Editing a nanobody against a PemK/MazF family toxin

The starting design is a nanobody that sits against a type II toxin-antitoxin system PemK/MazF family toxin, using both its binding loops (CDRs) and its framework. All structures and outcomes described here are computed predictions, and none comes from an experiment.

Target sequence: MSRTWPTPAVGDIVWCRFPELPDLQPGPKPRPALVIGVETRSDGVNVPVAYGTSQRVDQLLAGEFSITRNFHAQAFLLAGLAEDTKFNLGEVVELPWQDRYFGVPPRPKHGQTPKLGTLHASVYQAAAAAHD

Starting nanobody: QVQLQESGGGLVQAGGSLRLSCAVSGITFSTYNMYWYRQAPGKQRELVAIIQRSGGTYYADSAKGRFTISRDNTKNTVYLQMDNLKPEDTAVYYCNAFNLRGRYWGQGTQVTVSS

This is the structural model for those sequences.
């Protein structure tokens, strides 16, 4: 039986077993992912999520934006991040909102849910620019 | 003004191949991740394949090893090559463009695989 969670909101940052190419199976290492949509279906909720990584955070490519503790202190705290992180809006998968793909983070701050935090308004312009 | 136009559907015998195309206008195609979905009669629309703006690809289990998604940013077109088709692949196939600005759907193209 798959566990379900309270429906997330666009802009939430969630703890996600993000798939590795080319399979849509759960990835082996959970990571932060950015919720960029919520699709309600008759068989449940599906969530498009963007890939997050702590690697090469200072080397932003097209489609990427970062949240770092030194330059985005409020955003870093509100996002619930443990490390400087970048998100890739060019790497998006749509996943069922279930415990197969999403789990409670190691130090949960939002109860027993996959939620790490949410985007702070201070980074909205960077996210929009990365999209363009 | 955004348009997604699928083509290449039709009737094919089991074991055969089809190549679907989706021509896109009215958006900056290179910034969008592109998706193929399908919907069989009486079933929910399901994801078949993803091609990211960066070129990375993902496949549903039902498509792995048989279907190949690709894109040509110079032609604003995404493709789905479907090989070794089975009657279970019979569906309307939709292309979809998605990013922060929005989600856009095509009108679909029918694929019918006869046994």
């Amino acid at each position: 039986m798959s566990r379900t969670w309270p429906t997330p909101a666009v802009g939430d940052i969630v703890w996600c077993r993000f798939p590795e190419l080319p399979d849509l199976q759960p990835g082996p290492k959970p990571r932060p992912a950015l919720v960029i949509g919520v699709e309600t279906r008759s068989d449940g909720v599906n969530v498009p999520v963007a890939y997050g990584t702590s690697q090469r955070v200072d080397q932003l490519l097209a489609g990427e934006f970062s949240i770092t503790r030194n330059f985005h202190a409020q955003a870093f705290l509100l996002a619930g991040l443990a490390e400087d992180t970048k998100f890739n809006l060019g790497e998006v998968v749509e996943l069922p909102w279930q415990d197969r793909y999403f789990g409670v983070p190691p130090r949960p701050k939002h109860g027993q849910t996959p939620k790490l935090g949410t985007l702070h308004a201070s980074v909205y312009q960077a996210a929009a620019a990365a999209h363009d | 003004q955004v348009q997604l136009q699928e083509s290449g559907g039709g009737l094919v015998q089991a074991g055969g191949s089809l190549r679907l195309s989706c021509a896109v206008s009215g958006i900056t195609f290179s910034t969008y991740n592109m998706y193929w979905y399908r919907q069989a009669p009486g079933k929910q629309r399901e994801l078949v394949a993803i091609i990211q703006r960066s070129g990375g690809t993902y496949y549903a289990d039902s498509a792995k090893g048989r279907f190949t998604i690709s894109r040509d940013n110079t032609k604003n077109t995404v493709y789905l090559q479907m090989d070794n088709l089975k009657p279970e692949d019979t569906a309307v196939y939709y292309c979809n463009a998605f990013n922060l600005r929005g989600r856009y759907w095509g009108q679909g193209t029918q694929v019918t695989v006869s046994s």

Numbering is sequential along each chain and follows no antibody scheme. In CDR2, the binder's Gln52 and Arg53 meet the target's Gly90 to Val92 stretch, while its Tyr58 lies among target Pro19, Leu21, Leu24 and Val93. CDR3 covers target Ile36, Pro48 and His131 and forms salt bridges with target Glu94 and Asp132. Each step edits the parent, meaning the best design so far.

1. What does Gln52Lys/Tyr59Trp do? It is predicted to weaken binding greatly, so the parent stays. The binder's Gln52 hydrogen-bonds to the backbone of target Val92, and its Tyr59 makes a backbone-to-backbone bond with target Pro22. The edited nanobody cannot be placed reliably, so the effects of the new charge and the larger ring cannot be separated.

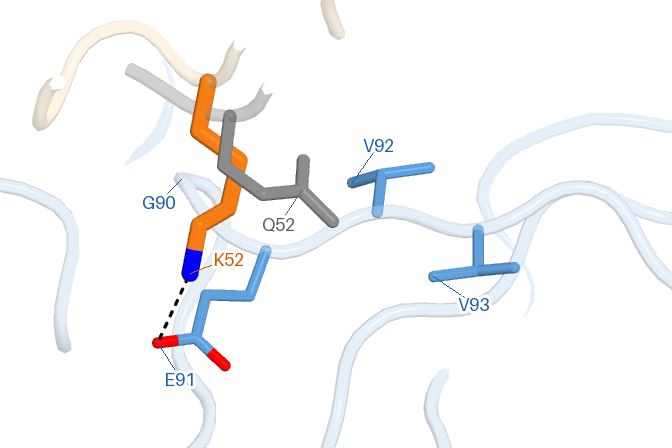
Gln52Lys beside target Gly90 to Val93, with the old side chain gray, the new one orange and target residues blue. Here and below, any dashes link polar atoms that lie close in one sampled model; the description keeps to bonds found in a majority of the models.

2. How does Arg53Gly/Thr57Ser fare? It ranks far worse and is dropped. Binder Arg53 rests on target Gly90 and bonds to the target's His131 backbone, whereas binder Thr57 only grazes target Leu21 and Pro22. No dependable pose emerges. Losing the arginine seems the likelier cause, though a paired edit cannot establish that.

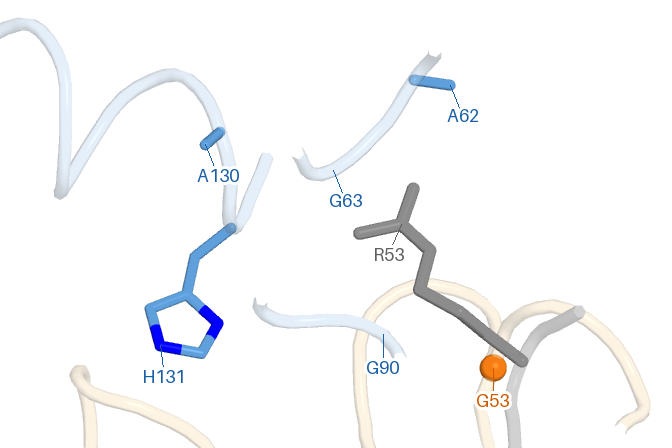
Arg53Gly with target Gly90, Ala130 and His131.

3. What about Arg53His alone? Predicted affinity decreases sharply, and the parent is unchanged. The pose is again uncertain, this time through position 53 alone. Histidine is shorter than arginine and usually neutral, so it may be unable to reproduce the hydrogen bond to the backbone of target His131.

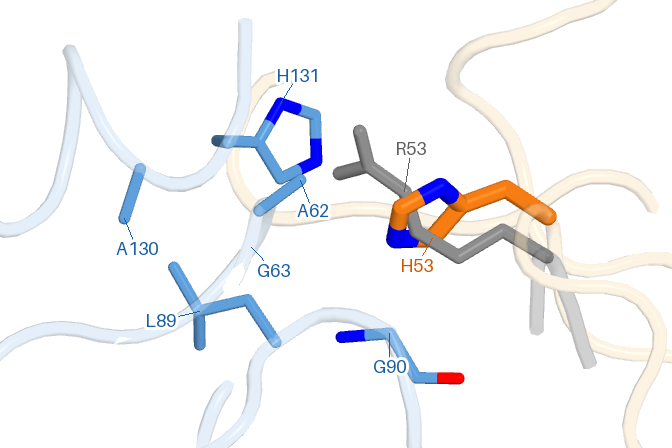
Arg53His with target Leu89, Gly90, Ala130 and His131.

4. What follows from Phe98Ser in CDR3? It is expected to reduce affinity greatly and is discarded. The phenylalanine covers a hydrophobic patch formed by target Ile36, Pro48 and Val92, and with serine the binder finds no trustworthy placement. A small polar side chain probably leaves that patch poorly covered.

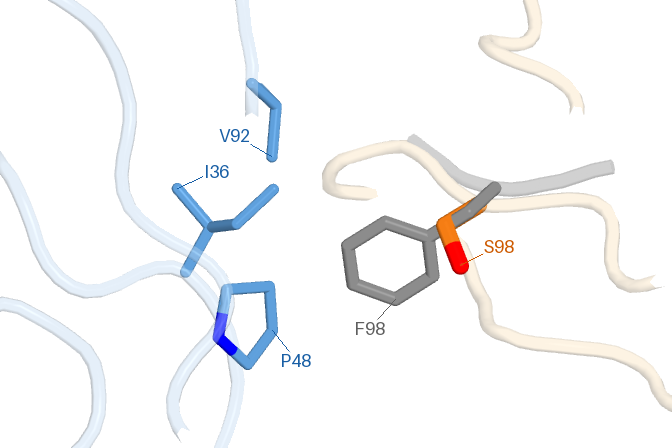
Phe98Ser with target Ile36, Pro48 and Val92.

5. How does Gln52Thr compare with the parent? It ranks better and becomes the new parent. Glutamine's bond to the backbone of target Val92 gives way to threonine's bonds with target Glu91 and the Gly90 backbone. Nearby, binder Ser54 gains hydrogen bonds to target Gly90, and binder Tyr59 gains a backbone bond to target Leu24. The shorter side chain may let CDR2 settle more closely against the target loop.

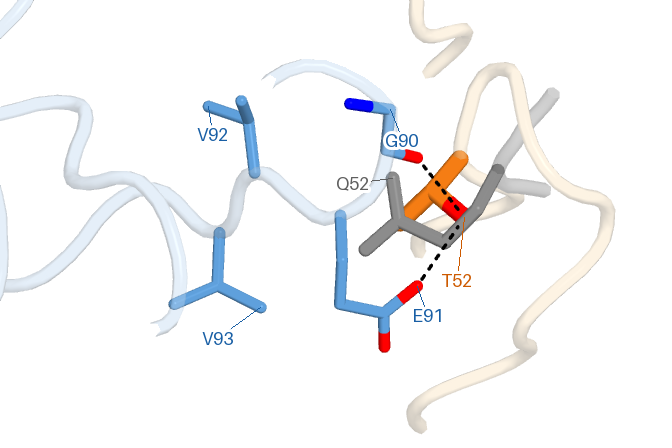
Gln52Thr with target Gly90, Glu91, Val92 and Val93.

6. What happens with Thr57Ile/Phe98Leu? Predicted affinity increases greatly, and both edits join Gln52Thr in the parent. Binder Ile57 only skims target Leu21 and Pro22, as threonine does, and binder Leu98 keeps the ring's contacts with target Ile36 and Pro48. Elsewhere, binder Asn33 gains a bond to the backbone of target Leu89 and binder Ser54 gains one to target Asn88, while the backbone bond to target Leu24 disappears. The binder may sit a little differently, but the contacts do not explain the size of the gain, and neither edit can take the credit alone.

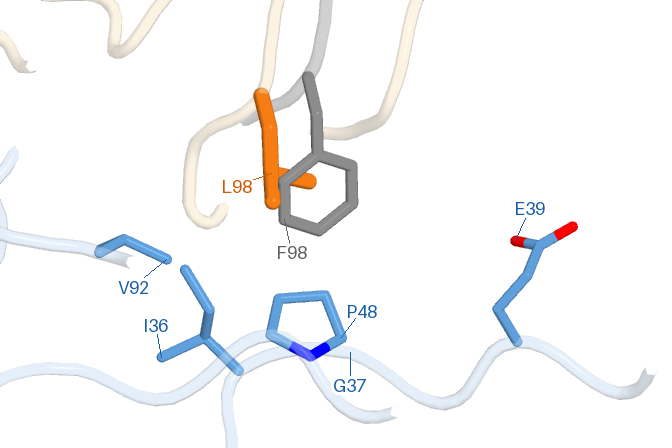
Phe98Leu with target Ile36, Pro48 and Val92.

7. Where does Thr52Phe/Arg103Asn lead? The pair is predicted to weaken binding severely and is not kept. It removes the hydroxyl that bonds to target Gly90 and Glu91, along with the CDR3 charge that pairs with target Glu39 and Glu94. Either loss could matter, and the new pose is too uncertain to interpret.

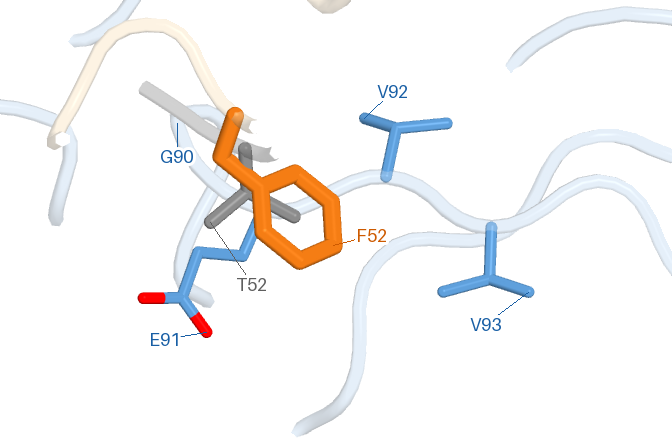
Thr52Phe with target Gly90 to Val93.

8. What is the effect of Ser54Gly/Arg103Ile? It ranks far worse, leaving the parent in place. Binder Ser54 bonds to target Asn88 and Gly90, and glycine has no hydroxyl to contribute there. Isoleucine cannot replace the arginine's salt bridges. With no reliable placement and both changes made together, their shares of the loss are unknown.

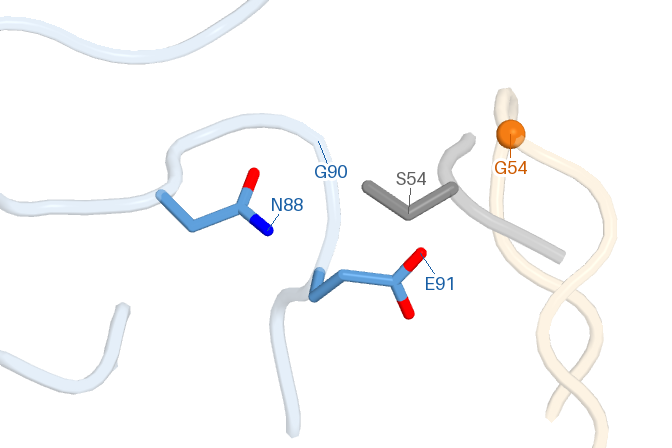
Ser54Gly with target Asn88, Gly90 and Glu91.

9. And Arg103Phe by itself? It is expected to reduce affinity greatly, so arginine stays. A neutral ring replaces the charge facing target Glu39 and Glu94, and the complex loses its well-defined arrangement. This single edit suggests that the acidic patch needs a positive partner, which also fits the asparagine and isoleucine variants.

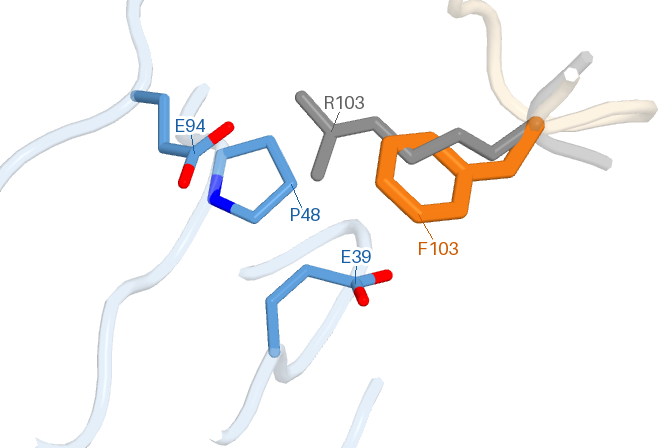
Arg103Phe with target Glu39, Pro48 and Glu94.

10. What does Gly56Arg bring to CDR2? Predicted affinity decreases steeply, and the edit is dropped. Glycine hardly meets target Leu21 and Glu91, whereas arginine lies against both and forms a salt bridge with the glutamate. However, binder Ser54 loses its bond to target Asn88. The loop may need glycine's small size or backbone freedom, and an added salt bridge does not guarantee a better design.

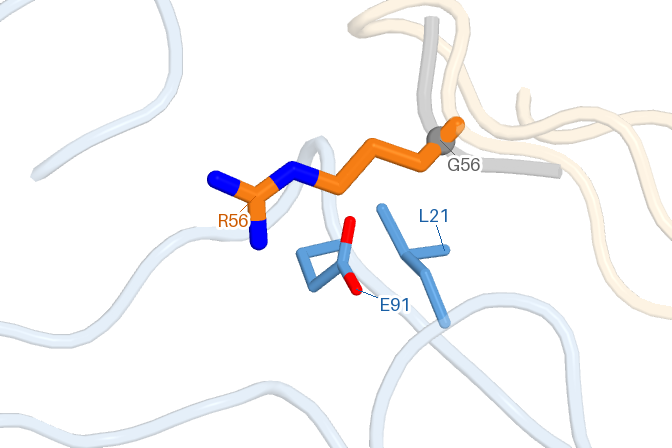
Gly56Arg with target Leu21 and Glu91.

11. How does Thr52Ser turn out? It ranks worse, and threonine is retained. Serine keeps the bond to the backbone of target Gly90 but loses both the hydrogen bond and the close contact with target Glu91. Binder Ser54 also lets go of target Asn88. Threonine's methyl group probably fills space and helps orient its hydroxyl.

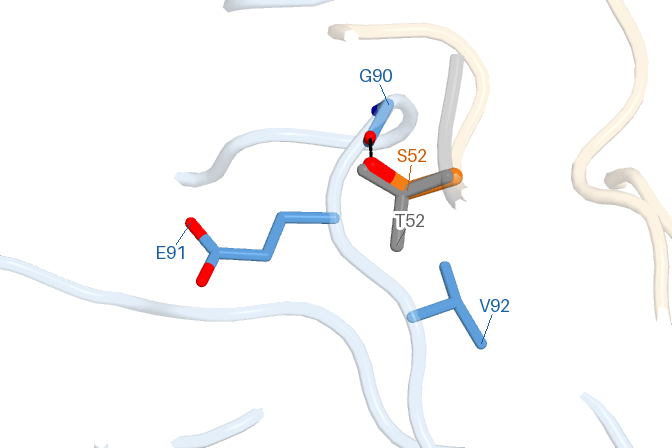
Thr52Ser with target Gly90, Glu91 and Val92.

12. What comes of Arg53Asp? It is predicted to weaken binding greatly and is set aside. In this parent, arginine engages target Gly90 and bonds to the backbones of target Ala130 and His131. Aspartate makes no lasting contact, and the binder also loses bonds to target Ser42, Asn88 and His131 from other positions. Backbone carbonyls at the end of a helix suit a long, positive hydrogen-bond donor, which may explain why the glycine, histidine and aspartate variants all fall short.

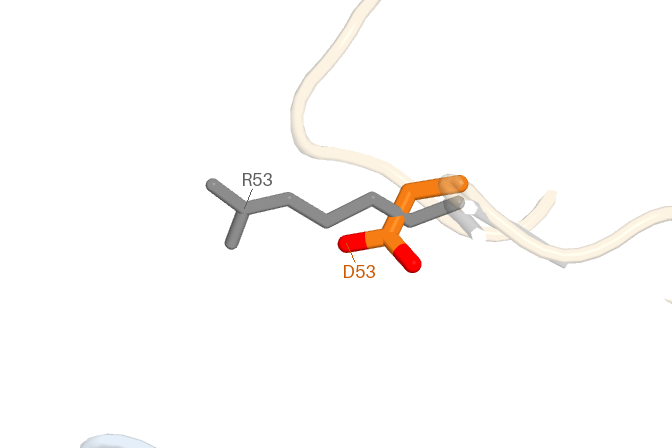
Arg53Asp, with the parent binder superimposed on the new pose.

13. What does Thr52Tyr/Tyr58Leu change? Predicted affinity decreases by a wide margin, so the parent stands. Binder Tyr58 spreads across target Pro19, Leu21, Pro22, Leu24 and Val93, and it bonds to target Glu91, as does binder Thr52. The variant has no convincing pose. A ring at 52 may crowd the loop and leucine at 58 may cover too little, but this step isolates neither.

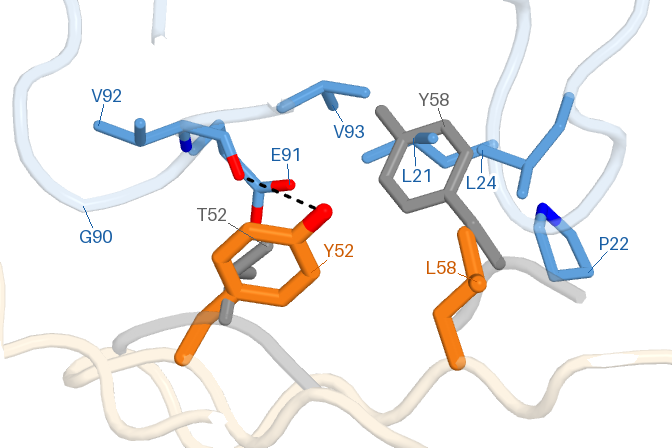
Thr52Tyr/Tyr58Leu with target Leu21, Pro22, Leu24 and Gly90 to Val93.

14. How does Gly56Lys/Arg101Tyr perform? It is expected to reduce affinity and is not carried forward. Where glycine makes only faint contact, lysine leans on target Leu21 and forms a salt bridge with target Glu91. That glutamate loses its bond to binder Thr52 and its packing with binder Tyr58, and the bond from binder Ser54 to target Asn88 goes too. In CDR3, tyrosine stays against target His131 but trades arginine's salt bridge with target Asp132 for a hydrogen bond and packing. The CDR2 disturbance resembles step 10, although either edit could contribute.

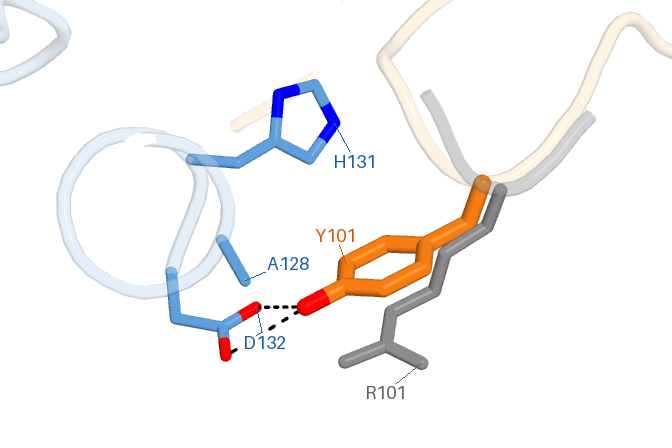
Arg101Tyr with target Ala128, His131 and Asp132.

15. What does Tyr58Thr do alone? It ranks far worse, and tyrosine remains. The ring spans the target's proline- and leucine-rich loop and Val93 while its hydroxyl reaches target Glu91. The threonine variant cannot be positioned with confidence. Like leucine, threonine is probably too short to do both jobs.

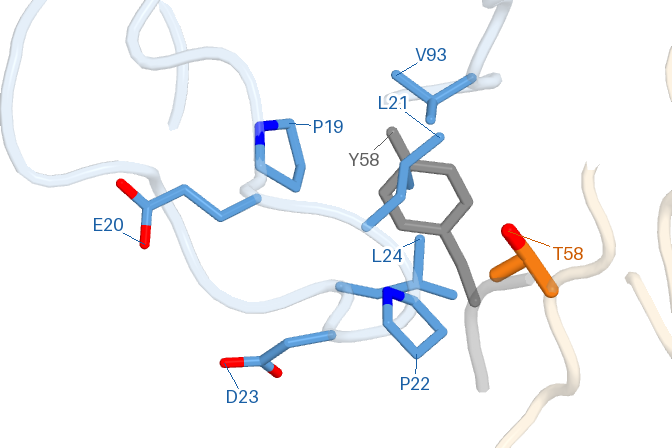
Tyr58Thr with target Pro19 to Leu24 and Val93.

The best design overall is the one from step 6, carrying Gln52Thr/Thr57Ile/Phe98Leu. It ranks far better than the start, and its interface is predicted with confidence.

Final nanobody: QVQLQESGGGLVQAGGSLRLSCAVSGITFSTYNMYWYRQAPGKQRELVAIITRSGGIYYADSAKGRFTISRDNTKNTVYLQMDNLKPEDTAVYYCNALNLRGRYWGQGTQVTVSS

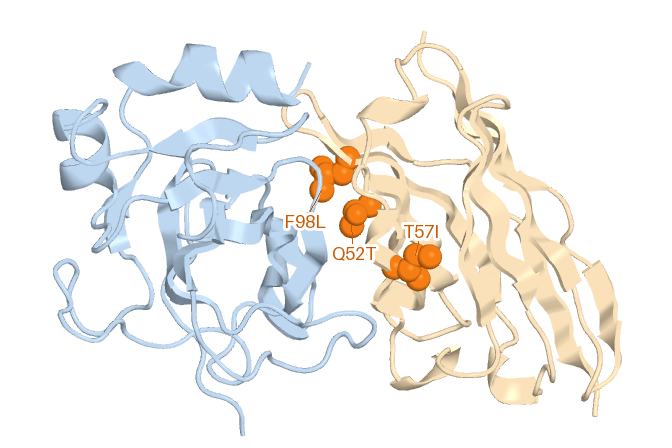
The whole final complex, with the target pale blue, the binder pale orange and the side chains that differ from the start as orange spheres.

Against this target, the predictions favor a CDR2 fitted closely to the target's Asn88 to Glu91 loop. On the binder, that means threonine at 52 in preference to glutamine or serine, arginine at 53 to reach the target's helix backbone, glycine at 56, and tyrosine at 58 to combine broad hydrophobic contact with a hydrogen bond. Binder Ser54 belongs to the same network, though it is never edited alone.

In CDR3, they favor a hydrophobic side chain at 98 over target Ile36 and Pro48, with leucine ranking best when accompanied by binder Ile57, and arginine at 103 facing target Glu39 and Glu94. They disfavor replacing the binder's Arg53 or Arg103, putting small polar residues at 58 or 98, and adding long positive side chains at 56, even when these form a salt bridge. Aromatic rings at 52 also look unfavorable, though that evidence comes only from paired edits.